# Designing a minibinder against an Afifella antitoxin-like protein

The target is an Afifella protein containing an antitoxin Xre/MbcA/ParS-like toxin-binding domain. Its binding site combines helices and loops, and faces the second and third helices of an 81-residue minibinder.

Target sequence, possibly one domain of the protein: MKNENKALPAKVTVRDDQMDKPTMDEFLASARQLLDQYQRQPHQTPETITTLPGYHEMLEAAVECGLSGPDVELDSEFSCRSPEWIAGASAEERRKWLHSVVRAERWNSEYPMAVLEALEGGQLAALVRGMAVDAPAK

Starting binder: DEDDEGDDRRRRRLDREDLKFLARRLEKIQEKFVKDVIEIVERFIKNGQDPEELIQRLQGELEFANRVMERVIERFFRRLQ

The two are predicted to dock like this:
């Protein structure tokens, strides 16, 4: 009786770290896709943001690659972070920030504003840029 | 209501329907918070974790819930300005 909706229940499974690496690239690709879509149609609302194809793909990829999950610590100040803070943050700090955005979006899925605000404020672009510098597959 | 929509602007004054929508969003967030707290406490009991870690974890969850609600409130009122 297994439910594969979340991060794997056996968090200490014999994971190949390379699985996370390809999934990380998928997250970055979907986030770049969403950023491109937003730049082309920047007049988004909570009612329209979910229609951008990259929206769901990015959120799903964040969970699949382990950037978001039940064991990830929250950044309780996530809504106050500037793009500059994100660009200078550590990989762990960026992960906590992203997890908090994903969690906030799921908590308020009927009025999805967390991703939208990260797009409007430039935080998502800063996240992707910072993660791309950390990743060797750049 | 307080200001007729005789202006070409798309901005509108907050009405009762807007307030009901806002209240329901805040209620849903609080429901998620309560569910999260229950799960955290259940894991603490199951794993035998340090009570001080539980307190800090719950404080973090509360702070997070407050931030989410703050953003909802601020965005709602930003639409009026």
């Amino acid at each position: 009786m297994k439910n594969e909706n979340k991060a794997l229940p056996a968090k200490v499974t014999v994971r190949d770290d390379q699985m996370d690496k390809p999934t990380m690239d998928e997250f970055l690709a979907s986030a770049r896709q969403l950023l491109d879509q937003y730049q082309r149609q920047p007049h988004q609302t909570p009612e329209t943001i979910t229609t951008l194809p990259g929206y769901h793909e990015m959120l799903e990829a964040a969970v699949e690659c382990g950037l978001s999950g039940p064991d990830v610590e929250l950044d309780s100040e996530f809504s106050c972070r500037s793009p500059e803070w994100i660009a200078g943050a550590s990989a762990e700090e960026r992960r906590k920030w992203l997890h908090s955005v994903v969690r906030a979006e799921r908590w308020n899925s009927e009025y999805p504003m967390a991703v939208l605000e990260a797009l409007e404020g430039g935080q998502l672009a800063a996240l992707v840029r910072g993660m791309a510098v950390d990743a060797p597959a750049k | 209501d307080e200001d007729d929509e005789g202006d070409d602007r798309r901005r509108r004054r907050l009405d009762r329907e807007d307030l009901k929508f806002l209240a329901r969003r805040l209620e849903k967030i609080q429901e998620k918070f309560v569910k999260d707290v229950i799960e955290i406490v259940e894991r603490f009991i199951k794993n035998g974790q340090d009570p001080e870690e539980l307190i800090q974890r719950l404080q973090g969850e509360l702070e997070f819930a407050n931030r989410v609600m703050e953003r909802v409130i601020e965005r709602f009122f930003r639409r009026l300005q």

The site includes the target's Leu74 to Ser79 stretch and residues between Ser100 and Glu120. Each step mutates the working design, meaning the best binder so far, and is judged against it. All structures and binding outcomes here are computed, not measured.

## Step 1

Problem: Binder Lys32 rests against target Trp107, and binder Arg67 hydrogen-bonds to the target's Ser76 backbone. Can you tell whether p.Lys32Asn with p.Arg67Phe improves or worsens predicted binding?

Solution: It worsens predicted binding greatly. Asn32 keeps touching target Trp107 and bonds to its backbone, while Phe67 lies along target Ser76 to Ser79. Binder positions 63 and 67 lose their hydrogen bonds to Ser76, which may outweigh the added packing.

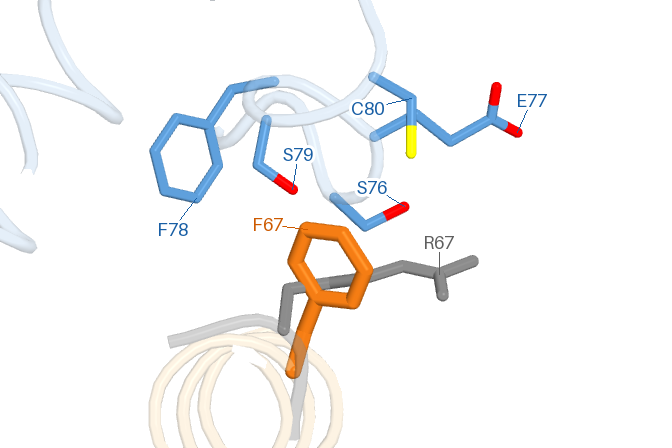
Binder p.Arg67Phe, with the old side chain gray and the new one orange, beside target Ser76 to Cys80 in blue. Throughout, dashed lines are the polar contacts of just the one model drawn; the text goes by what most predictions agree on, which may be fewer bonds.

## Step 2

Problem: Binder Ile40 has no lasting target contact, and Arg67 bonds to target Ser76. What is the net predicted effect of p.Ile40Val with p.Arg67Phe?

Solution: A large net loss in predicted binding. No reliable bound arrangement emerges, so contacts cannot explain it.

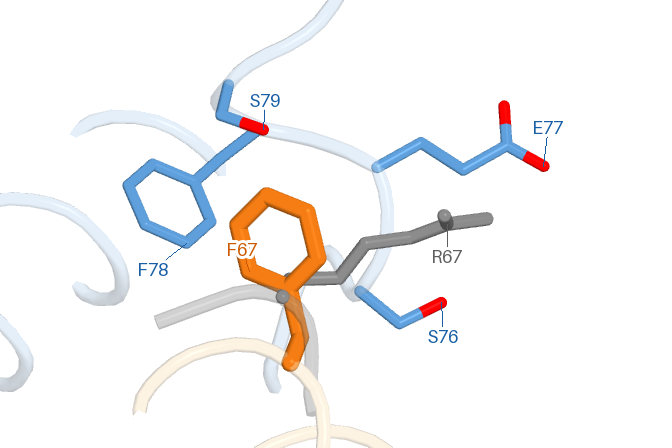
Binder p.Arg67Phe beside target Ser76 to Ser79.

## Step 3

Problem: Binder Lys32 touches target Trp107, and binder Glu63 hydrogen-bonds to target Ser76. Is p.Lys32Trp with p.Glu63Tyr tolerated without loss of predicted affinity?

Solution: No, predicted affinity falls sharply. The binder cannot be placed with confidence, so crowding by the larger rings is only a guess.

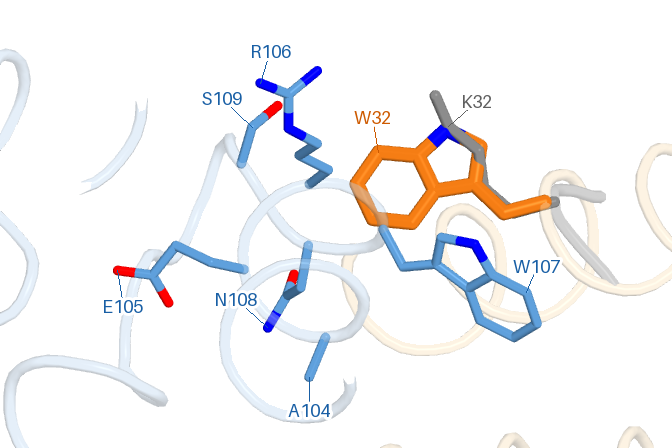
Binder p.Lys32Trp, laid onto the earlier design's pose, beside target Ala104 to Ser109.

## Step 4

Problem: Binder Phe44 makes no consistent target contact, while Val72 touches target Met113. Does p.Phe44Tyr with p.Val72Phe weaken the modelled interaction?

Solution: No, the modelled interaction tightens, and both mutations enter the working design. Tyr44 stays off the interface, while Phe72 reaches target Tyr111 as well as Met113. A larger ring plausibly covers this aromatic and nonpolar patch better, though neither mutation is tested alone.

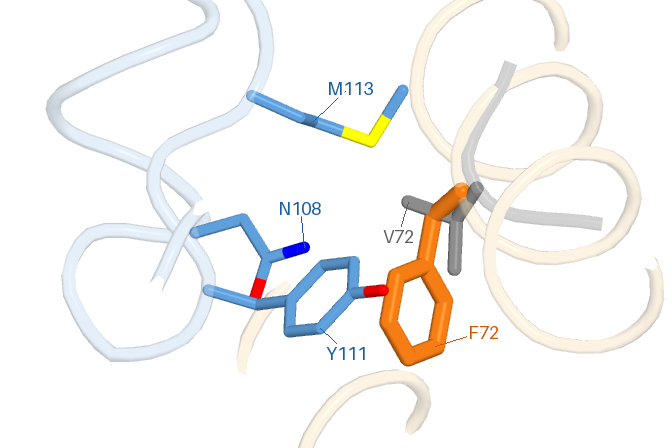
Binder p.Val72Phe beside target Asn108, Tyr111 and Met113.

## Step 5

Problem: Binder Ile29 sits against target Trp107 and Asn108. Binder Asp36 touches Trp107 too and forms a salt bridge with target Arg103. Will p.Ile29Met with p.Asp36Ile let the modelled binder engage more strongly?

Solution: No, it is predicted to engage far less strongly. Met29 keeps its neighbours and adds a backbone hydrogen bond to Trp107, but Ile36 cannot pair with arginine, and binder Phe64 loses touch with Trp107. Removing an acid beside a basic target residue is a plausible cost.

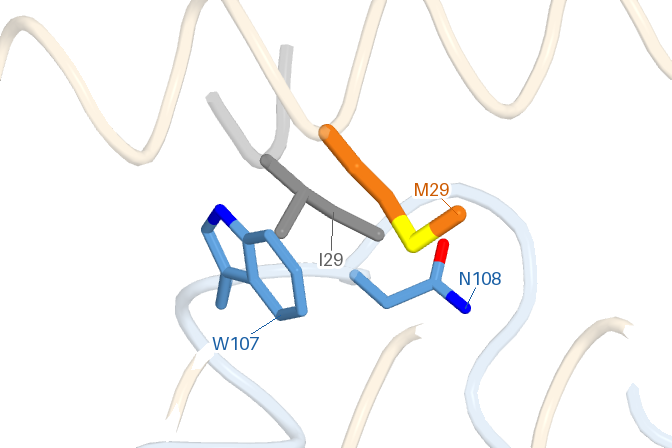
Binder p.Ile29Met beside target Trp107 and Asn108.

## Step 6

Problem: Binder Lys46 lies off the interface, whereas Phe64 nestles among target Leu74, Phe78, Ser100, Arg103, Ala104 and Trp107. Does p.Lys46Thr with p.Phe64Ile improve or worsen predicted binding?

Solution: It worsens predicted binding greatly. Thr46 finds no partner, and Ile64 picks up target Ser76 but no longer reaches Ser100, Arg103 or Ala104. The shorter, branched side chain probably underfills this pocket.

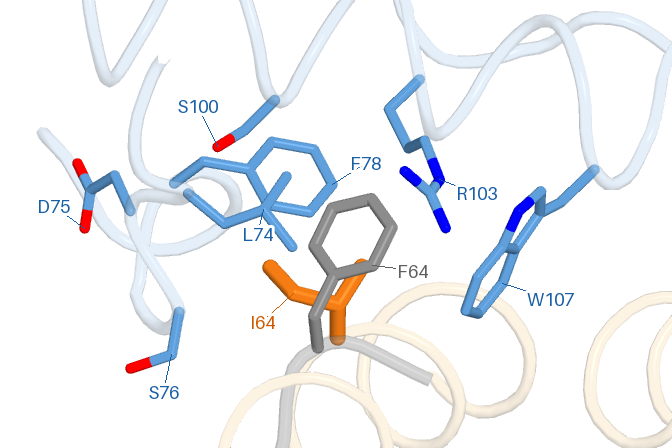
Binder p.Phe64Ile among target Leu74, Phe78, Ser100, Arg103 and Trp107.

## Step 7

Problem: Binder Glu63 bonds to target Ser76. Binder Arg75 lies against target Met113 and Leu116 and forms salt bridges with Glu117 and Glu120. What net effect is predicted for p.Glu63Leu with p.Arg75Lys?

Solution: A large net loss in predicted binding. Leu63 touches Ser76 without a hydrogen bond, and Lys75 touches Met113 and Glu117 without salt bridges. Lysine keeps the charge but may lack the reach and broad bonding group these glutamates need; either mutation could contribute.

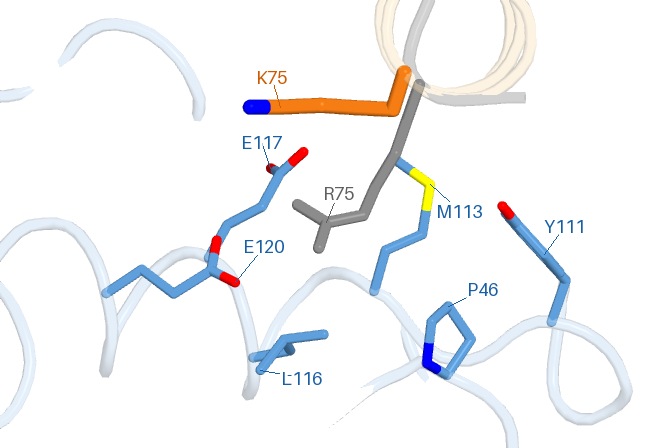
Binder p.Arg75Lys beside target Met113, Leu116, Glu117 and Glu120.

## Step 8

Problem: Binder Phe21 leans on target Tyr111, and binder Phe64 fills the pocket by target Phe78 and Trp107. Is p.Phe21Tyr with p.Phe64Met tolerated without loss of computed affinity?

Solution: Yes, computed affinity is about unchanged, and the working design stays as it is. Tyr21 only grazes target Glu110 and Tyr111. Met64 retains most pocket contacts, including target Ser100 and Ala104, suggesting that a flexible nonpolar chain reaches where isoleucine cannot.

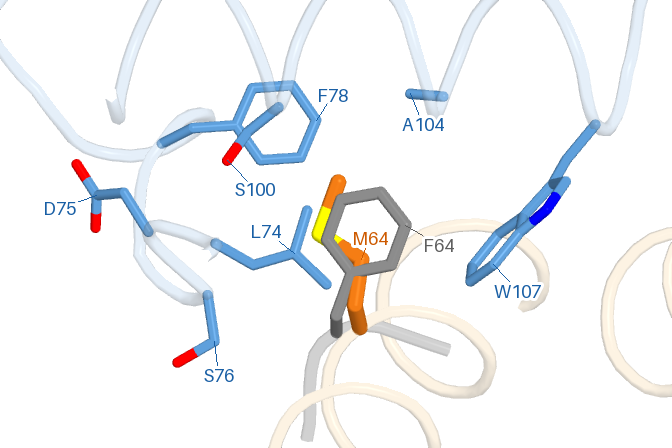
Binder p.Phe64Met among target Leu74, Phe78, Ser100, Ala104 and Trp107.

## Step 9

Problem: Binder Arg25 forms a salt bridge with target Glu110, and binder Phe33 touches target Trp107. Does p.Arg25Ile with p.Phe33Val weaken the predicted interaction?

Solution: No, the predicted interaction tightens, and both mutations are carried forward. Ile25 lies against target Glu110 and Tyr111, and Val33 still meets Trp107. Binder Lys32 gains hydrogen bonds to target Ser109 and the Arg106 backbone, while binder Asp36 switches from target Arg103 to Arg106. Smaller side chains may let the second helix settle better, but the credit belongs to the pair.

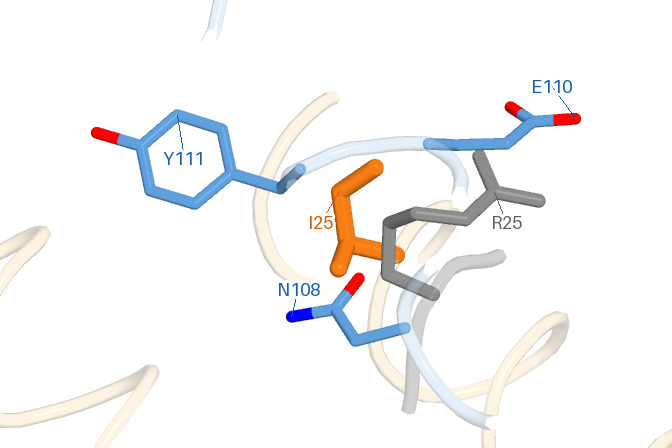
Binder p.Arg25Ile beside target Asn108, Glu110 and Tyr111.

## Step 10

Problem: Binder Leu19 has no regular target partner, and Arg43 just brushes target Pro70. Will p.Leu19Ala with p.Arg43Tyr let the modelled binder engage more strongly?

Solution: No, it is predicted to engage less strongly. Neither new residue holds a target contact. Packing is lost between binder Glu63 and target Ser76, and between binder Phe64 and target Asp75, but the contacts offer no direct explanation.

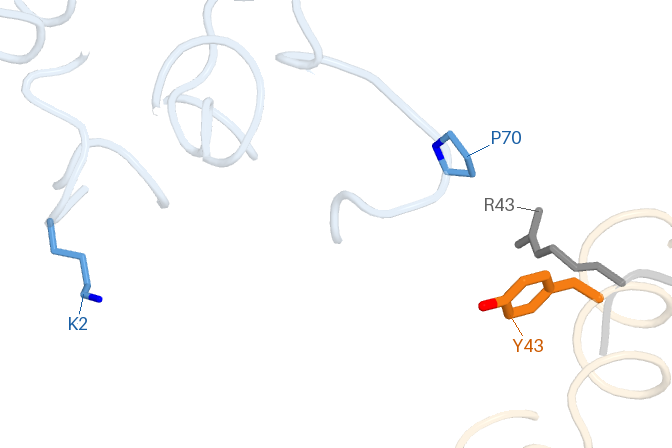
Binder p.Arg43Tyr with target Lys2 and Pro70.

## Step 11

Problem: Neither binder Ile40, in the second helix, nor Phe76, in the third, consistently touches the target. Can you tell whether p.Ile40Val with p.Phe76Tyr improves or worsens predicted binding?

Solution: It worsens predicted binding. Val40 stays off the interface and Tyr76 reaches target Tyr111, but binder Lys32 loses its hydrogen bonds to target Arg106 and Ser109. Altered packing within the binder may be shifting the helices.

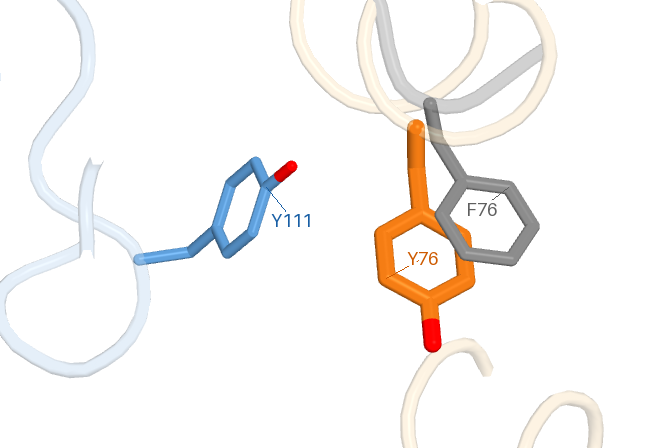
Binder p.Phe76Tyr beside target Tyr111.

## Step 12

Problem: Binder Glu2 sits in a loop without a target partner. Binder Arg79 touches target Pro46 and forms a salt bridge with Glu47. What is the net computed effect of p.Glu2Gly with p.Arg79Ser?

Solution: Essentially no net effect on computed binding, so neither is kept. Gly2 remains uninvolved, and the new serine merely skims target Tyr111. The lost salt bridge seems dispensable, perhaps because it lies at the interface's edge.

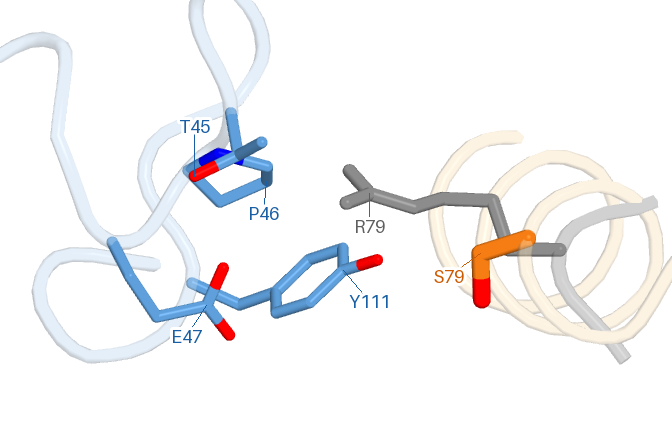
Binder p.Arg79Ser with target Thr45, Pro46, Glu47 and Tyr111.

## Step 13

Problem: Binder Arg24 pairs with target Glu110, and binder Gly60 lightly touches target Leu74. Is p.Arg24Ile with p.Gly60Asn tolerated without loss of predicted affinity?

Solution: Yes, predicted affinity is about the same, and the working design is unchanged. Ile24 loses the salt bridge, and Asn60 still only brushes Leu74. That bridge may matter little, or a regained one between binder Asp36 and target Arg103 may compensate.

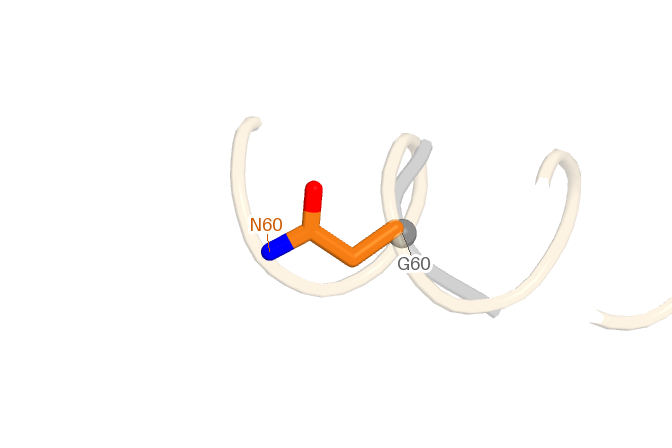
Binder p.Gly60Asn, with no target residue near enough to be drawn.

## Step 14

Problem: Binder Ala65 touches target Trp107, and binder Val68 sits against target Phe78 and Ala104. Does p.Ala65Thr with p.Val68Trp weaken the modelled interaction?

Solution: Yes, it greatly weakens the modelled interaction. Thr65 still meets Trp107, while Trp68 also reaches target Ser79, Trp107, Met113 and Ala114. However, binder Lys32 loses its hydrogen bonds and binder Asp36 its packing against Trp107. The added bulk may displace the neighbouring helix.

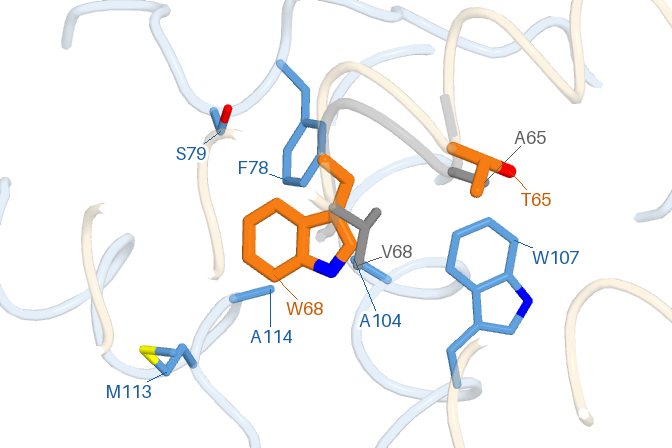
Binder p.Val68Trp and p.Ala65Thr among target Phe78, Ala104, Trp107 and Met113.

## Step 15

Problem: Binder Lys28 touches target Glu110, and binder Ile29 meets target Trp107 and Asn108. Will p.Lys28Phe with p.Ile29Leu let the modelled binder engage more strongly?

Solution: No, it is predicted to engage far less strongly. Leu29 keeps the same partners, but Phe28 only grazes target Trp107 and Ser109. Binder Lys32 loses its hydrogen bonds, and binder Asp36 trades target Arg106 for Arg103. Disturbing this network, or removing a positive charge near Glu110, could be responsible.

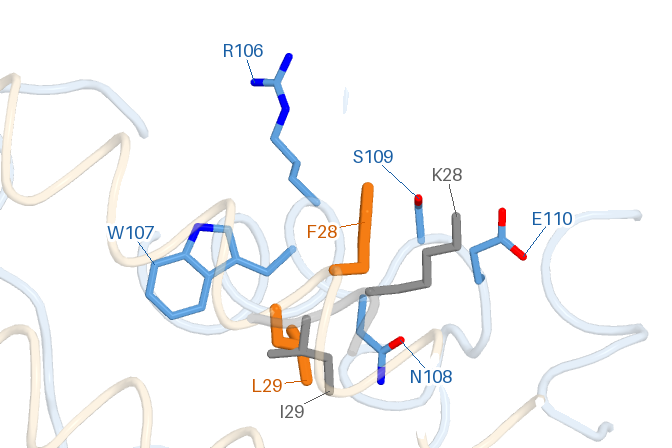
Binder p.Ile29Leu and p.Lys28Phe beside target Arg106 to Glu110.

## Step 16

Problem: Binder Arg43 brushes target Pro70, and binder Arg67 now only skims target Ser76 and Glu77. Does p.Arg43Tyr with p.Arg67Phe improve or worsen predicted binding?

Solution: It worsens predicted binding. Tyr43 finds no partner, while Phe67 meets target Phe78 and Ser79, and binder Arg71 loses contact with that serine. Every variant containing Phe67 fares worse, suggesting that this largely polar stretch prefers arginine, though another mutation is always present.

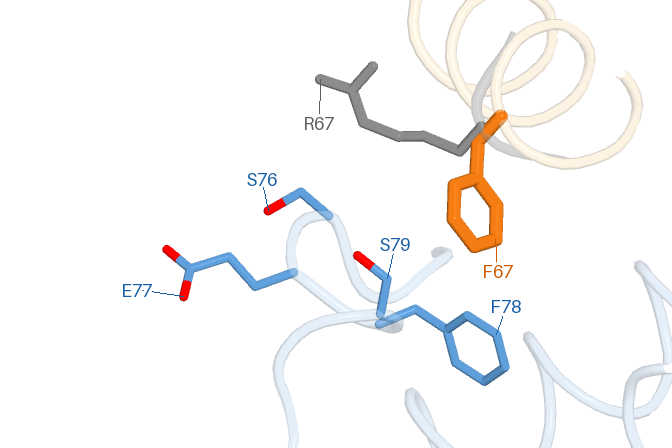
Binder p.Arg67Phe beside target Ser76, Glu77, Phe78 and Ser79.

## The resulting design

The best design overall carries p.Phe44Tyr and p.Val72Phe from step 4, and p.Arg25Ile and p.Phe33Val from step 9. It is predicted to bind better than the starting binder, with a confidently modelled interface.

Final binder: DEDDEGDDRRRRRLDREDLKFLARILEKIQEKVVKDVIEIVERYIKNGQDPEELIQRLQGELEFANRVMERFIERFFRRLQ

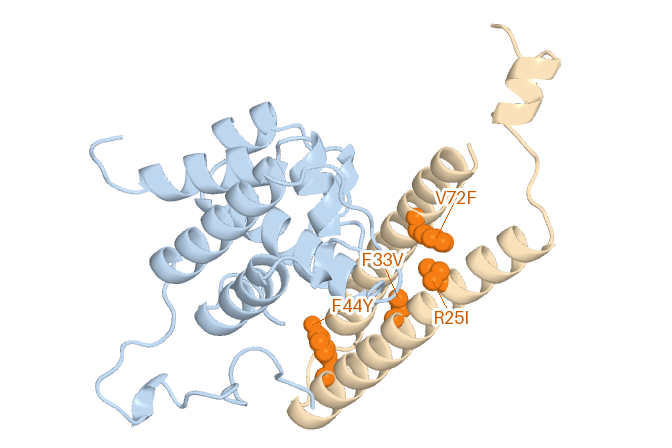
The whole final complex, with the target pale blue, the binder pale orange and side chains that differ from the start as orange spheres.

## What this target wants from a binder

The predictions favor a nonpolar core around target Trp107, Phe78 and Ala104, supplied by binder Ile29, Val33, Phe64, Ala65 and Val68. Position 64 appears to need reach, from phenylalanine or methionine, while 33, 65 and 68 suit compact side chains. Binder Ile25 and Phe72 extend this packing over the target's Tyr111 and Met113 patch.

Around the core, they favor matched polar groups: binder Lys32 for target Ser109 and the Arg106 backbone, binder Asp36 for target Arg103 or Arg106, binder Glu63 for target Ser76, and binder Arg71 and Arg75 for the acidic patch at target Glu117 and Glu120. Salt bridges from binder positions 24, 25 and 79 look expendable.

They argue against isoleucine at 64, added bulk at 65 and 68, phenylalanine at 28 or 67, and replacing binder Ile29, Lys32, Asp36, Glu63 or Arg75. Even mutations with little target contact can lower predicted binding, and extra contacts do not ensure a gain. Because all mutations come in pairs, each preference at a single position remains an inference.